Client: The target is a HEAT repeat domain-containing protein from Xanthomonas.

Target sequence: MSRTLGAMMNRAAVPALSHLCDHQQYFVRWAAMQALGYVAPELLVPRLKVAEEDPHPHIRAAAHKAY

Starting minibinder: SSEEALEIFSEAAEKSTPSPSENIRKVLEIIVSIGESGNPENYIPEAIEEFKDLSDEEVEILVELSFVIPDPKLRELLERRIAIGVAYKKIQES

The two are predicted to dock like this:
């Protein structure tokens, strides 16, 4: 994980990133999941089961790759 | 090489979107430059600035492009850039 990415998306952003994981638009959910994985990967793991059932195939694919 | 990366992006863009906007092309050029530099952290602030002007439609096109790139290293670079740029943009809009 890149330290510069962590500095740009520091852990203070975690609450906002977590909220965006439930966004109505799939590309926002996708981006938030990936960014959360860079900043706080331990918080992404519990979201993977929900992501496996996401209505959008790109979210489901992202959940599968994370395993 | 950067020339190979540009060709891969061009082919994917033509198949996924018939007329990518100038903003989309600027973002893709930054991604190629990352491949040339070997240090992706040098270009993160520039990508974030470019994403500030993207519409939701343009952002969706970039995400869709990331799923059709055949080169796994280039796809990973594009995915990382999009994830940070889009997430950061949406945080600032909220």
């Amino acid at each position: 994980m890149s330290r510069t990415l962590g500095a740009m998306m520091n852990r203070a952003a975690v609450p906002a990133l977590s909220h965006l994981c439930d966004h109505q638009q799939y590309f926002v959910r996708w981006a938030a999941m990936q960014a959360l994985g860079y900043v706080a990967p331990e918080l992404l793991v519990p979201r993977l089961k929900v992501a496996e059932e996401d209505p959008h195939p790109h979210i489901r694919a992202a959940a599968h790759k994370a395993y | 090489s950067s020339e190979e990366a540009l060709e891969i992006f061009s082919e994917a863009a033509e198949k996924s979107t018939p007329s990518p906007s100038e903003n989309i092309r600027k973002v893709l050029e930054i991604i190629v430059s990352i491949g040339e530099s070997g240090n992706p952290e040098n270009y993160i602030p520039e990508a974030i600035e470019e994403f500030k002007d993207l519409s939701d439609e343009e952002v969706e096109i970039l995400v869709e492009l990331s799923f059709v790139i055949p080169d796994p290293k280039l796809r990973e670079l594009l995915e990382r850039r999009i994830a940070i740029g889009v997430a950061y943009k949406k945080i600032q809009e909220s």

Consultant: Every structure and binding outcome here is a prediction from a modeled interface, not a measurement.

Client: What happens with binder Glu60 to Val and Ser66 to Tyr?

Consultant: Predicted binding is essentially unchanged, so the starting design remains the template, the best so far. In helix 4, Val60 keeps the contact with target Phe27 but loses Tyr26. Tyr66 rests against target Trp30, which serine only grazed, and hydrogen bonds to Lys65. The changes may offset each other.

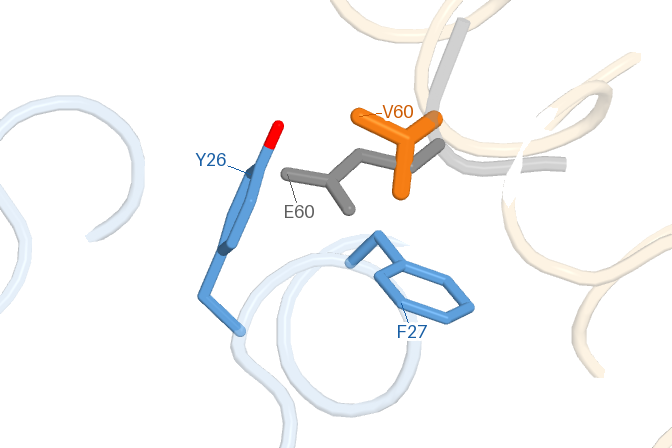
Glu60 to Val beside target Tyr26 and Phe27, with the old side chain gray, the new one orange and target residues blue. Each close-up shows one of several predicted models, with close polar atoms joined by dashes; the text counts only contacts that most of the models share.

Client: And Glu79 to Asp with Ile82 to Glu?

Consultant: The predicted loss is large, and neither is kept. Both original helix 5 residues lie against target Trp30, and the mutant has no reliable pose. Shortening one side chain and charging the other probably makes a poor cover for the indole ring.

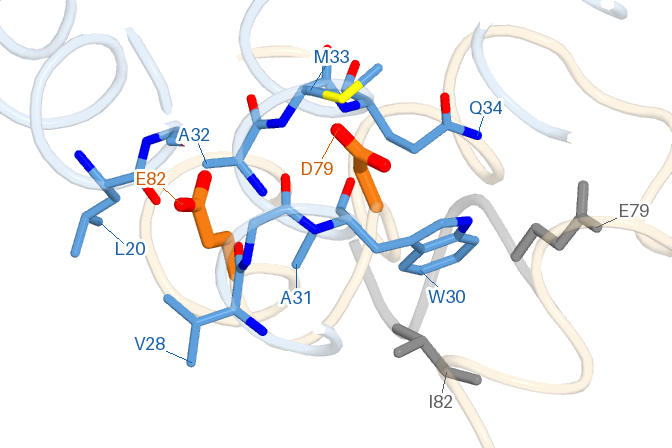
Glu79 to Asp and Ile82 to Glu, overlaid on the template pose near target Trp30 and Gln34.

Client: What about Val86 to Ala and Ala87 to Asp?

Consultant: This mutant ranks far worse and cannot be placed with confidence. In the template, Val86 touches target Ala31, while Ala87 sits just off a nonpolar patch including Leu17, Leu20 and Ala31. Burying a carboxylate there is probably costly, and trimming the valine may add to the loss.

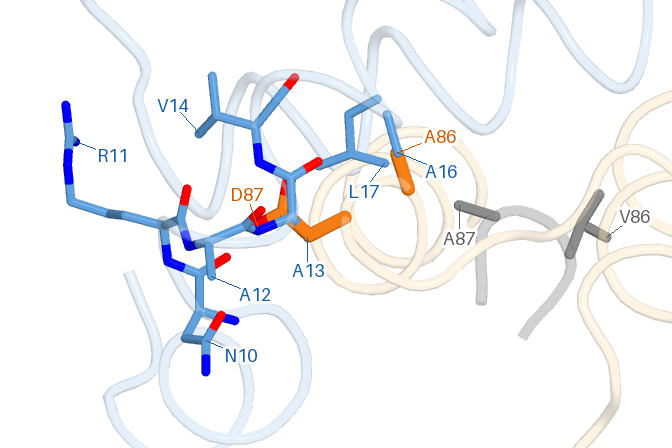
Ala87 to Asp and Val86 to Ala, overlaid on the template pose, with target Ala13, Ala16 and Leu17.

Client: How do Glu79 to Gln, Ile84 to Glu and Lys90 to Arg fare?

Consultant: Computed binding goes down sharply, leaving no trustworthy pose. The template's Glu79 meets target Trp30, Ile84 meets Leu5 and Tyr38, and Lys90 meets Leu20 and Val28. A charge replacing the hydrophobic Ile84 is my main suspect, but the effects cannot be separated.

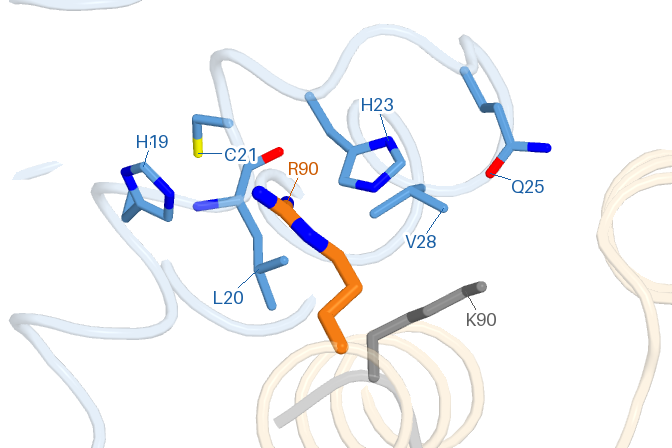
Lys90 to Arg, overlaid on the template pose near target Leu20 and Val28.

Client: What of Glu79 to Tyr with Arg80 to Val?

Consultant: The predicted effect is strongly negative, so the template stands. Glu79 and Arg80 lie against target Trp30 and Tyr38 respectively, but the mutant's placement is uncertain. Rigid tyrosine and short, branched valine may fit poorly where flexible chains were, and valine also favors a helix less.

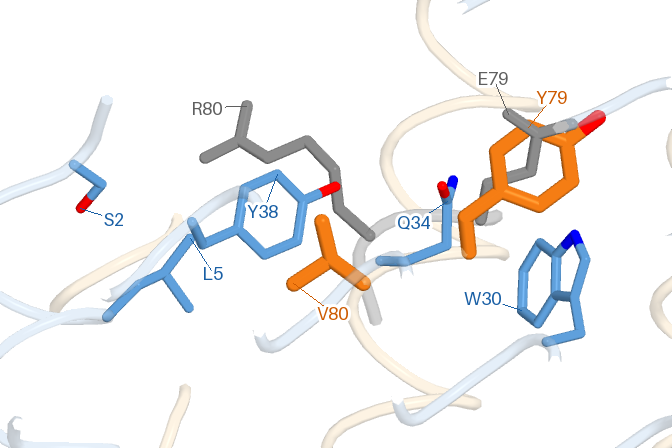
Glu79 to Tyr and Arg80 to Val, overlaid on the template pose near target Trp30, Gln34 and Tyr38.

Client: And Glu41 to Asp, Phe67 to Tyr and Ile82 to Leu?

Consultant: Predicted binding is improved, and this becomes the template. Tyr67, in helix 4, keeps the ring contacts with target Trp30 and His58 while adding hydrogen bonds to Trp30 and the His58 backbone. Loop residue 41 trades its contact with target Ser2 for a salt bridge to Arg3, and Leu82 stays on Trp30. The added hydroxyl is an appealing explanation, though it is not isolated.

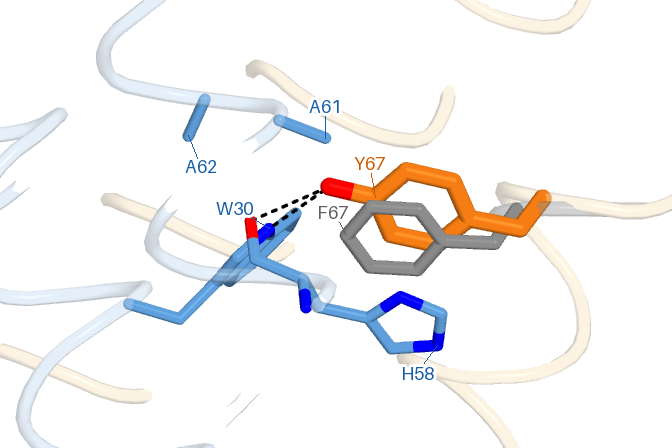
Phe67 to Tyr among target Trp30, His58, Ala61 and Ala62.

Client: What follows from Ile44 to Thr and Val59 to Ile?

Consultant: A predicted gain, and both are carried forward. Ile59, in helix 4, meets target Phe27 as valine did, perhaps more snugly with its extra carbon. In the loop, Ile44 only brushed target Met8, and Thr44 makes no lasting contact. Binder Asp41 picks up Tyr38, while Arg80 loses it and Lys90 loses Leu20. These contacts don't clearly explain the gain.

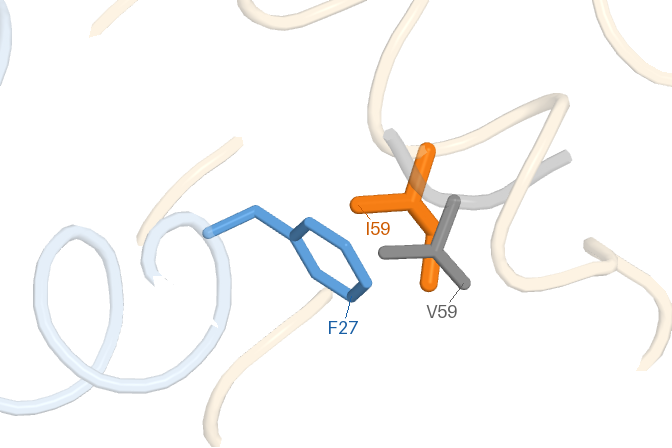
Val59 to Ile beside target Phe27.

Client: How about Ala83 to Thr, Ala87 to Thr and Ile91 to Leu?

Consultant: The mutant ranks far worse, without a dependable pose, and is dropped. The template's Ala83 nestles against target Trp30, Ala31 and Gln34, Ala87 against Ala31, and Ile91 against Ala16 and Leu17. The alanines probably let helix 5 approach closely, and enlarging both may crowd it.

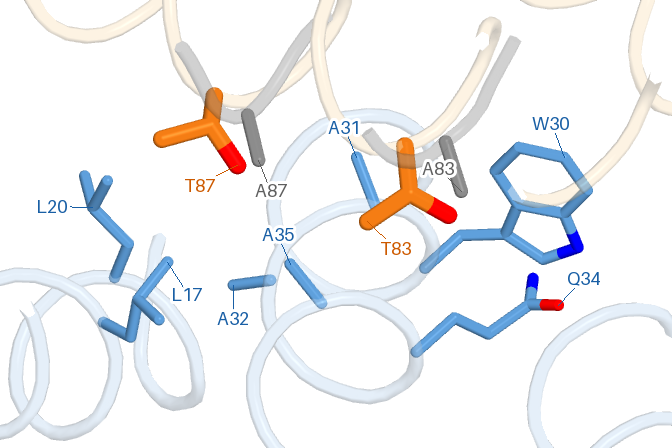
Ala83 to Thr and Ala87 to Thr, overlaid on the template pose near target Trp30, Ala31 and Gln34.

Client: And Ile59 to Tyr, Val63 to Met and Tyr88 to Ile?

Consultant: Predicted binding is greatly reduced, so none is kept. Tyr59 loses target Phe27, Met63 retains Tyr26 and Trp30, and Ile88 holds Leu5 and Met9 but loses Met8. Despite some new helix 5 contacts, the hydrogen bonds from binder Glu64 to His58 and Tyr67 to Trp30 disappear. The larger side chains may unseat helix 4.

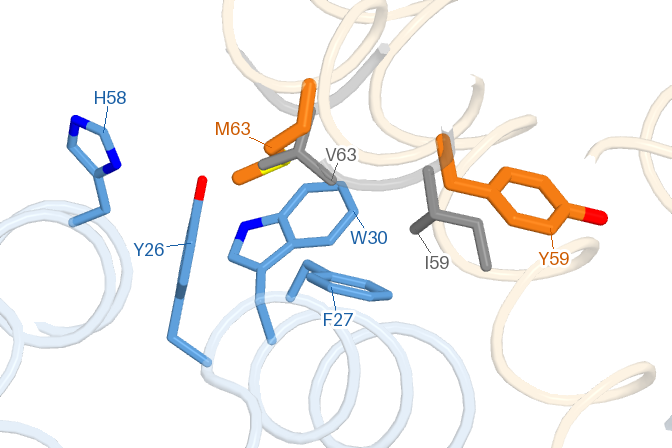
Val63 to Met and Ile59 to Tyr near target Tyr26, Phe27, Trp30 and His58.

Client: What about Leu82 to Ile with Ala87 to Thr?

Consultant: Predicted binding holds about level, and the template stays. Ile82 still covers target Trp30, while position 87 moves from Ala31 to Leu17 as the pose shifts, gaining some contacts and shedding others. Threonine can therefore fit at 87, which points toward position 83 or 91, or the combination, in the earlier triple mutant containing it.

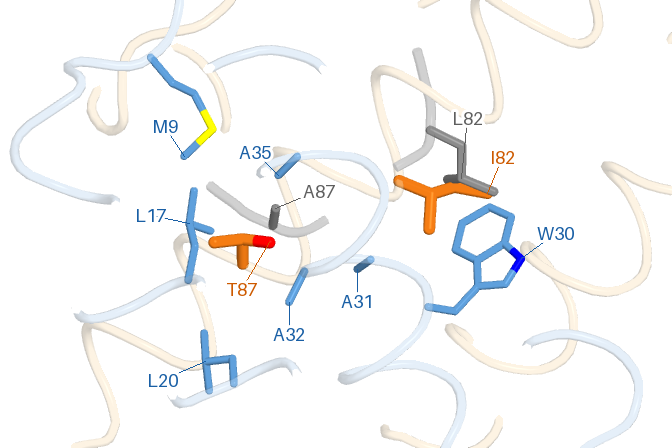
Ala87 to Thr and Leu82 to Ile near target Leu17, Trp30 and Ala31.

Client: What do Arg80 to Asp and Ser94 to Gln do?

Consultant: Computed binding goes up, making this the new template. Neither original residue has a steady partner on the target. Asp80 now forms a salt bridge with target Lys65, and Gln94, at the binder's C-terminus, reaches Leu20. Binder Lys90 regains Leu20, while Asp41 loses Tyr38. Offering an acid to that lysine plausibly helps, though the longer glutamine may share the credit.

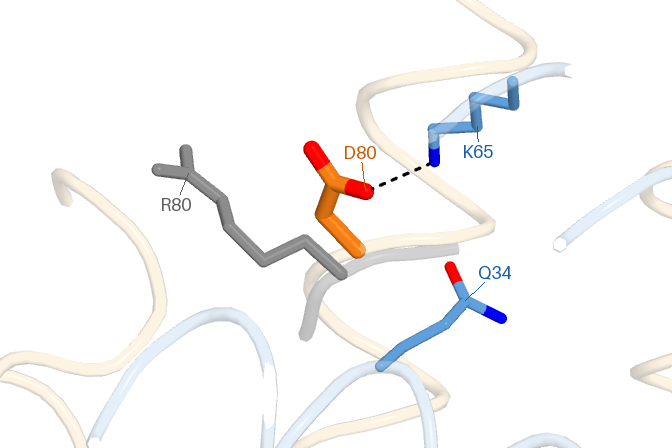
Arg80 to Asp near target Gln34 and Lys65.

Client: And Ser37 to Thr, Pro40 to Val and Ile91 to Leu?

Consultant: The predicted effect is negative, so they are left behind. Loop position 37 stays clear of the target. Val40 meets target Leu5 and Tyr38, where proline only skimmed Gly6 and Met9. Leu91 adds Met9 and Leu20 to Ala16 and Leu17, while binder Lys90 loses Leu20. The added contacts don't explain a loss, but removing proline may loosen the loop.

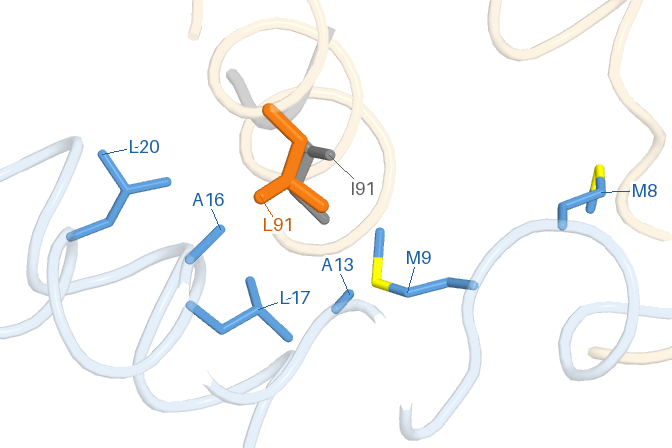
Ile91 to Leu among target Met9, Ala16, Leu17 and Leu20.

Client: How do Ser37 to Arg, Glu60 to Arg and Glu64 to Asn rank?

Consultant: Far worse, with no convincing pose. In the template, Ser37 is off the interface, Glu60 lies on target Tyr26 and Phe27, and Glu64 hydrogen bonds to Tyr26 and His58. Asparagine may be too short for those bonds, and the added positive charge may suit this surface poorly.

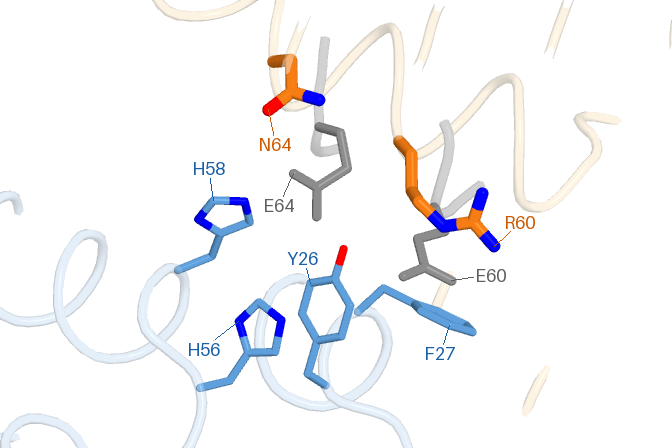
Glu64 to Asn and Glu60 to Arg, overlaid on the template pose near target Tyr26, Phe27 and His58.

Client: What about Asp56 to Asn, Tyr67 to His and Ile91 to Phe?

Consultant: A large predicted loss, and the pose is unresolved. The template's Asp56 hydrogen bonds to target Gln25 and touches Phe27. Histidine probably cannot span Tyr67's bonds to target Trp30 and His58, and phenylalanine may overfill Ile91's place by Ala16 and Leu17. Any of them could be responsible.

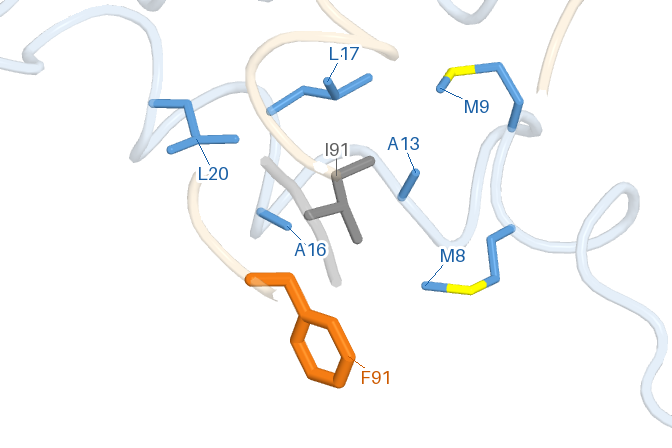
Ile91 to Phe, overlaid on the template pose near target Ala16, Leu17 and Leu20.

Client: And Ile48 to Tyr with Val63 to Met?

Consultant: Computed binding goes down steeply. Position 48, in helix 3, swaps target Leu5 for Met8, and Met63 adds Phe27 to Tyr26 and Trp30. The pose shifts, breaking binder Tyr67's hydrogen bond to Trp30 and Asp80's salt bridge to Lys65. Both Met63 mutants lose that hydrogen bond, suggesting compact valine fits better, although each carries other substitutions.

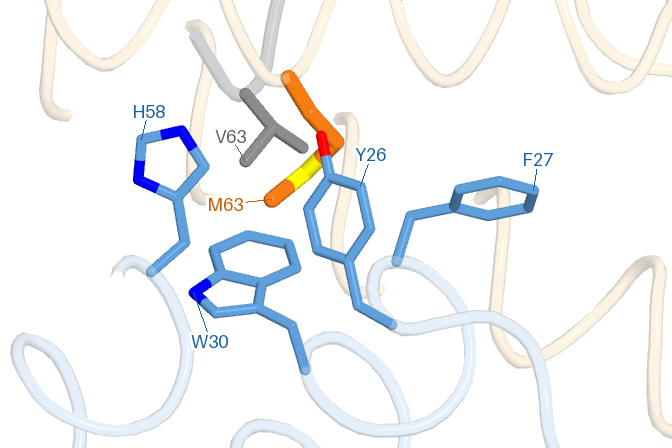
Val63 to Met among target Tyr26, Phe27, Trp30 and His58.

Client: What happens with Glu60 to Arg and Gln94 to Phe?

Consultant: Predicted binding is heavily reduced, and the template is retained. Arg60 touches target Tyr26 and Phe27 just as glutamate does, while position 94 moves from Leu20 to His19. Those changes hardly account for such a drop. Since the Val60 mutant ranked level and both Arg60 mutants fall, positive charge there is a possible cause.

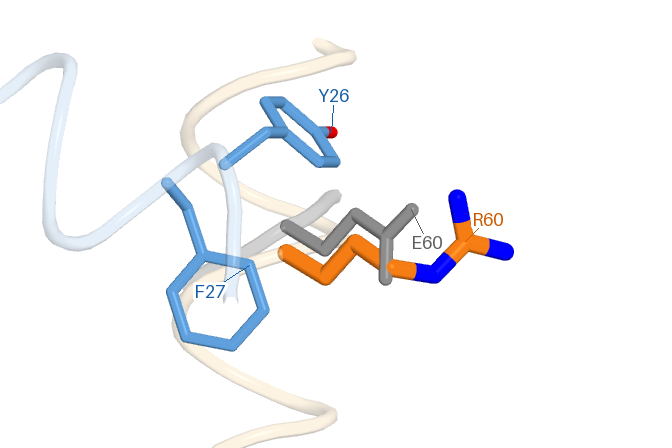
Glu60 to Arg beside target Tyr26 and Phe27.

Client: How about Val63 to Gln and Glu79 to Asn?

Consultant: The predicted effect is severely negative, and no pose is credible. Glutamine puts a polar amide where Val63 nestles against target Tyr26 and Trp30. Glu79 in this template both lies on Trp30 and forms a salt bridge with target Lys65, which neutral asparagine cannot do. Either change could matter.

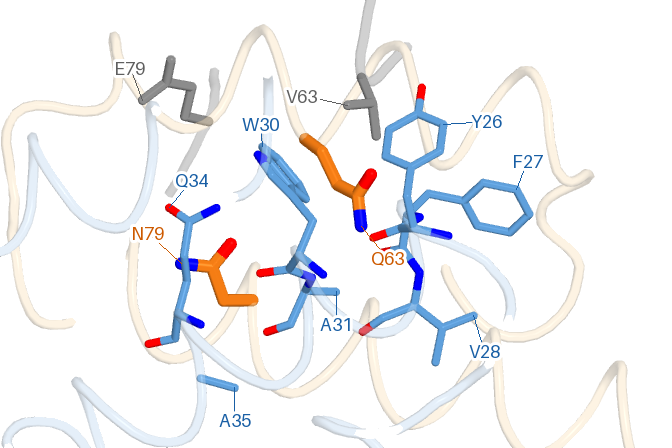
Val63 to Gln and Glu79 to Asn, overlaid on the template pose near target Tyr26, Phe27 and Trp30.

Client: And Tyr67 to Glu with Tyr88 to Lys?

Consultant: This ranks much worse and has no reliable placement. The template's Tyr67 rests on target His58 and Ala61 besides making its hydrogen bonds, and Tyr88 covers Gly6, Met8 and Met9. Charged chains are probably poor replacements for these broad rings.

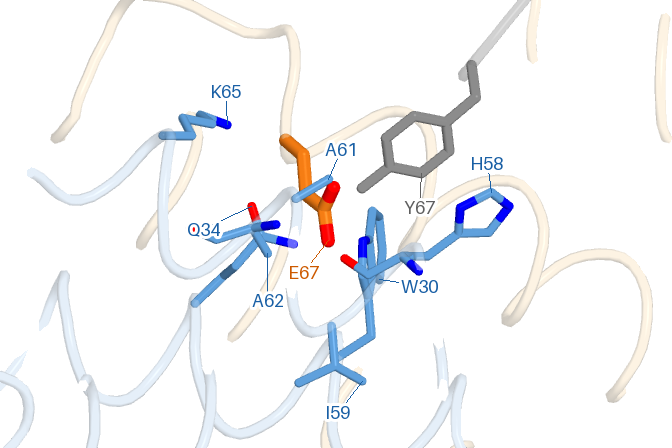
Tyr67 to Glu, overlaid on the template pose near target Trp30, His58 and Ala61.

Client: What about Glu64 to Gln and Glu79 to Leu?

Consultant: The predicted loss is large, the pose is uncertain, and neither is adopted. Glutamine matches Glu64's length but may bond less well to target Tyr26 and His58. Leucine could cover target Trp30 but cannot pair with Lys65. Every mutant at 79 ranks far worse, even with aspartate, hinting that both reach and charge matter, though none changes it alone.

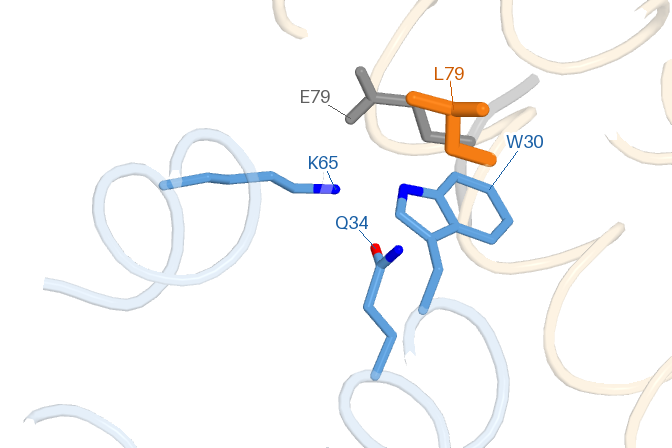
Glu79 to Leu, overlaid on the template pose near target Trp30, Gln34 and Lys65.

Client: Which design is best overall?

Consultant: The template carrying Glu41 to Asp, Ile44 to Thr, Val59 to Ile, Phe67 to Tyr, Arg80 to Asp, Ile82 to Leu and Ser94 to Gln. It ranks far better than the start, with a confidently predicted interface.

Final sequence: SSEEALEIFSEAAEKSTPSPSENIRKVLEIIVSIGESGNPDNYTPEAIEEFKDLSDEEIEILVELSYVIPDPKLRELLEDRLAIGVAYKKIQEQ

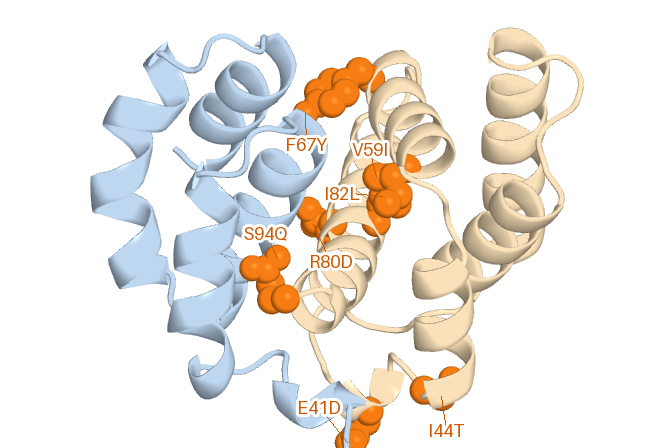
The final complex, with the target pale blue, the binder pale orange and side chains that differ from the start as orange spheres.

Client: So what does this target want from a binder?

Consultant: The predictions favor close packing by helices 4 and 5 around target Tyr26, Phe27 and Trp30. That means compact hydrophobic side chains at binder positions 59, 63 and 82, and Tyr67 bonding to target Trp30 and His58. They also favor acids: binder Asp56 by target Gln25, Glu64 by Tyr26 and His58, and Glu79 and Asp80 by Lys65.

Along the target's nonpolar patch, they favor small residues at binder 83 and 87, with Ile84, Val86, Tyr88 and Ile91 providing cover, Ile48 on target Leu5, and Lys90 and Gln94 reaching Leu20.

They disfavor charges at 82, 84, 87 and 88, arginine at 60, bulkier residues at 48, 59 and 63, and replacing Glu64, Tyr67 or Glu79. Because the substitutions come in groups, each preference for a single position remains an inference.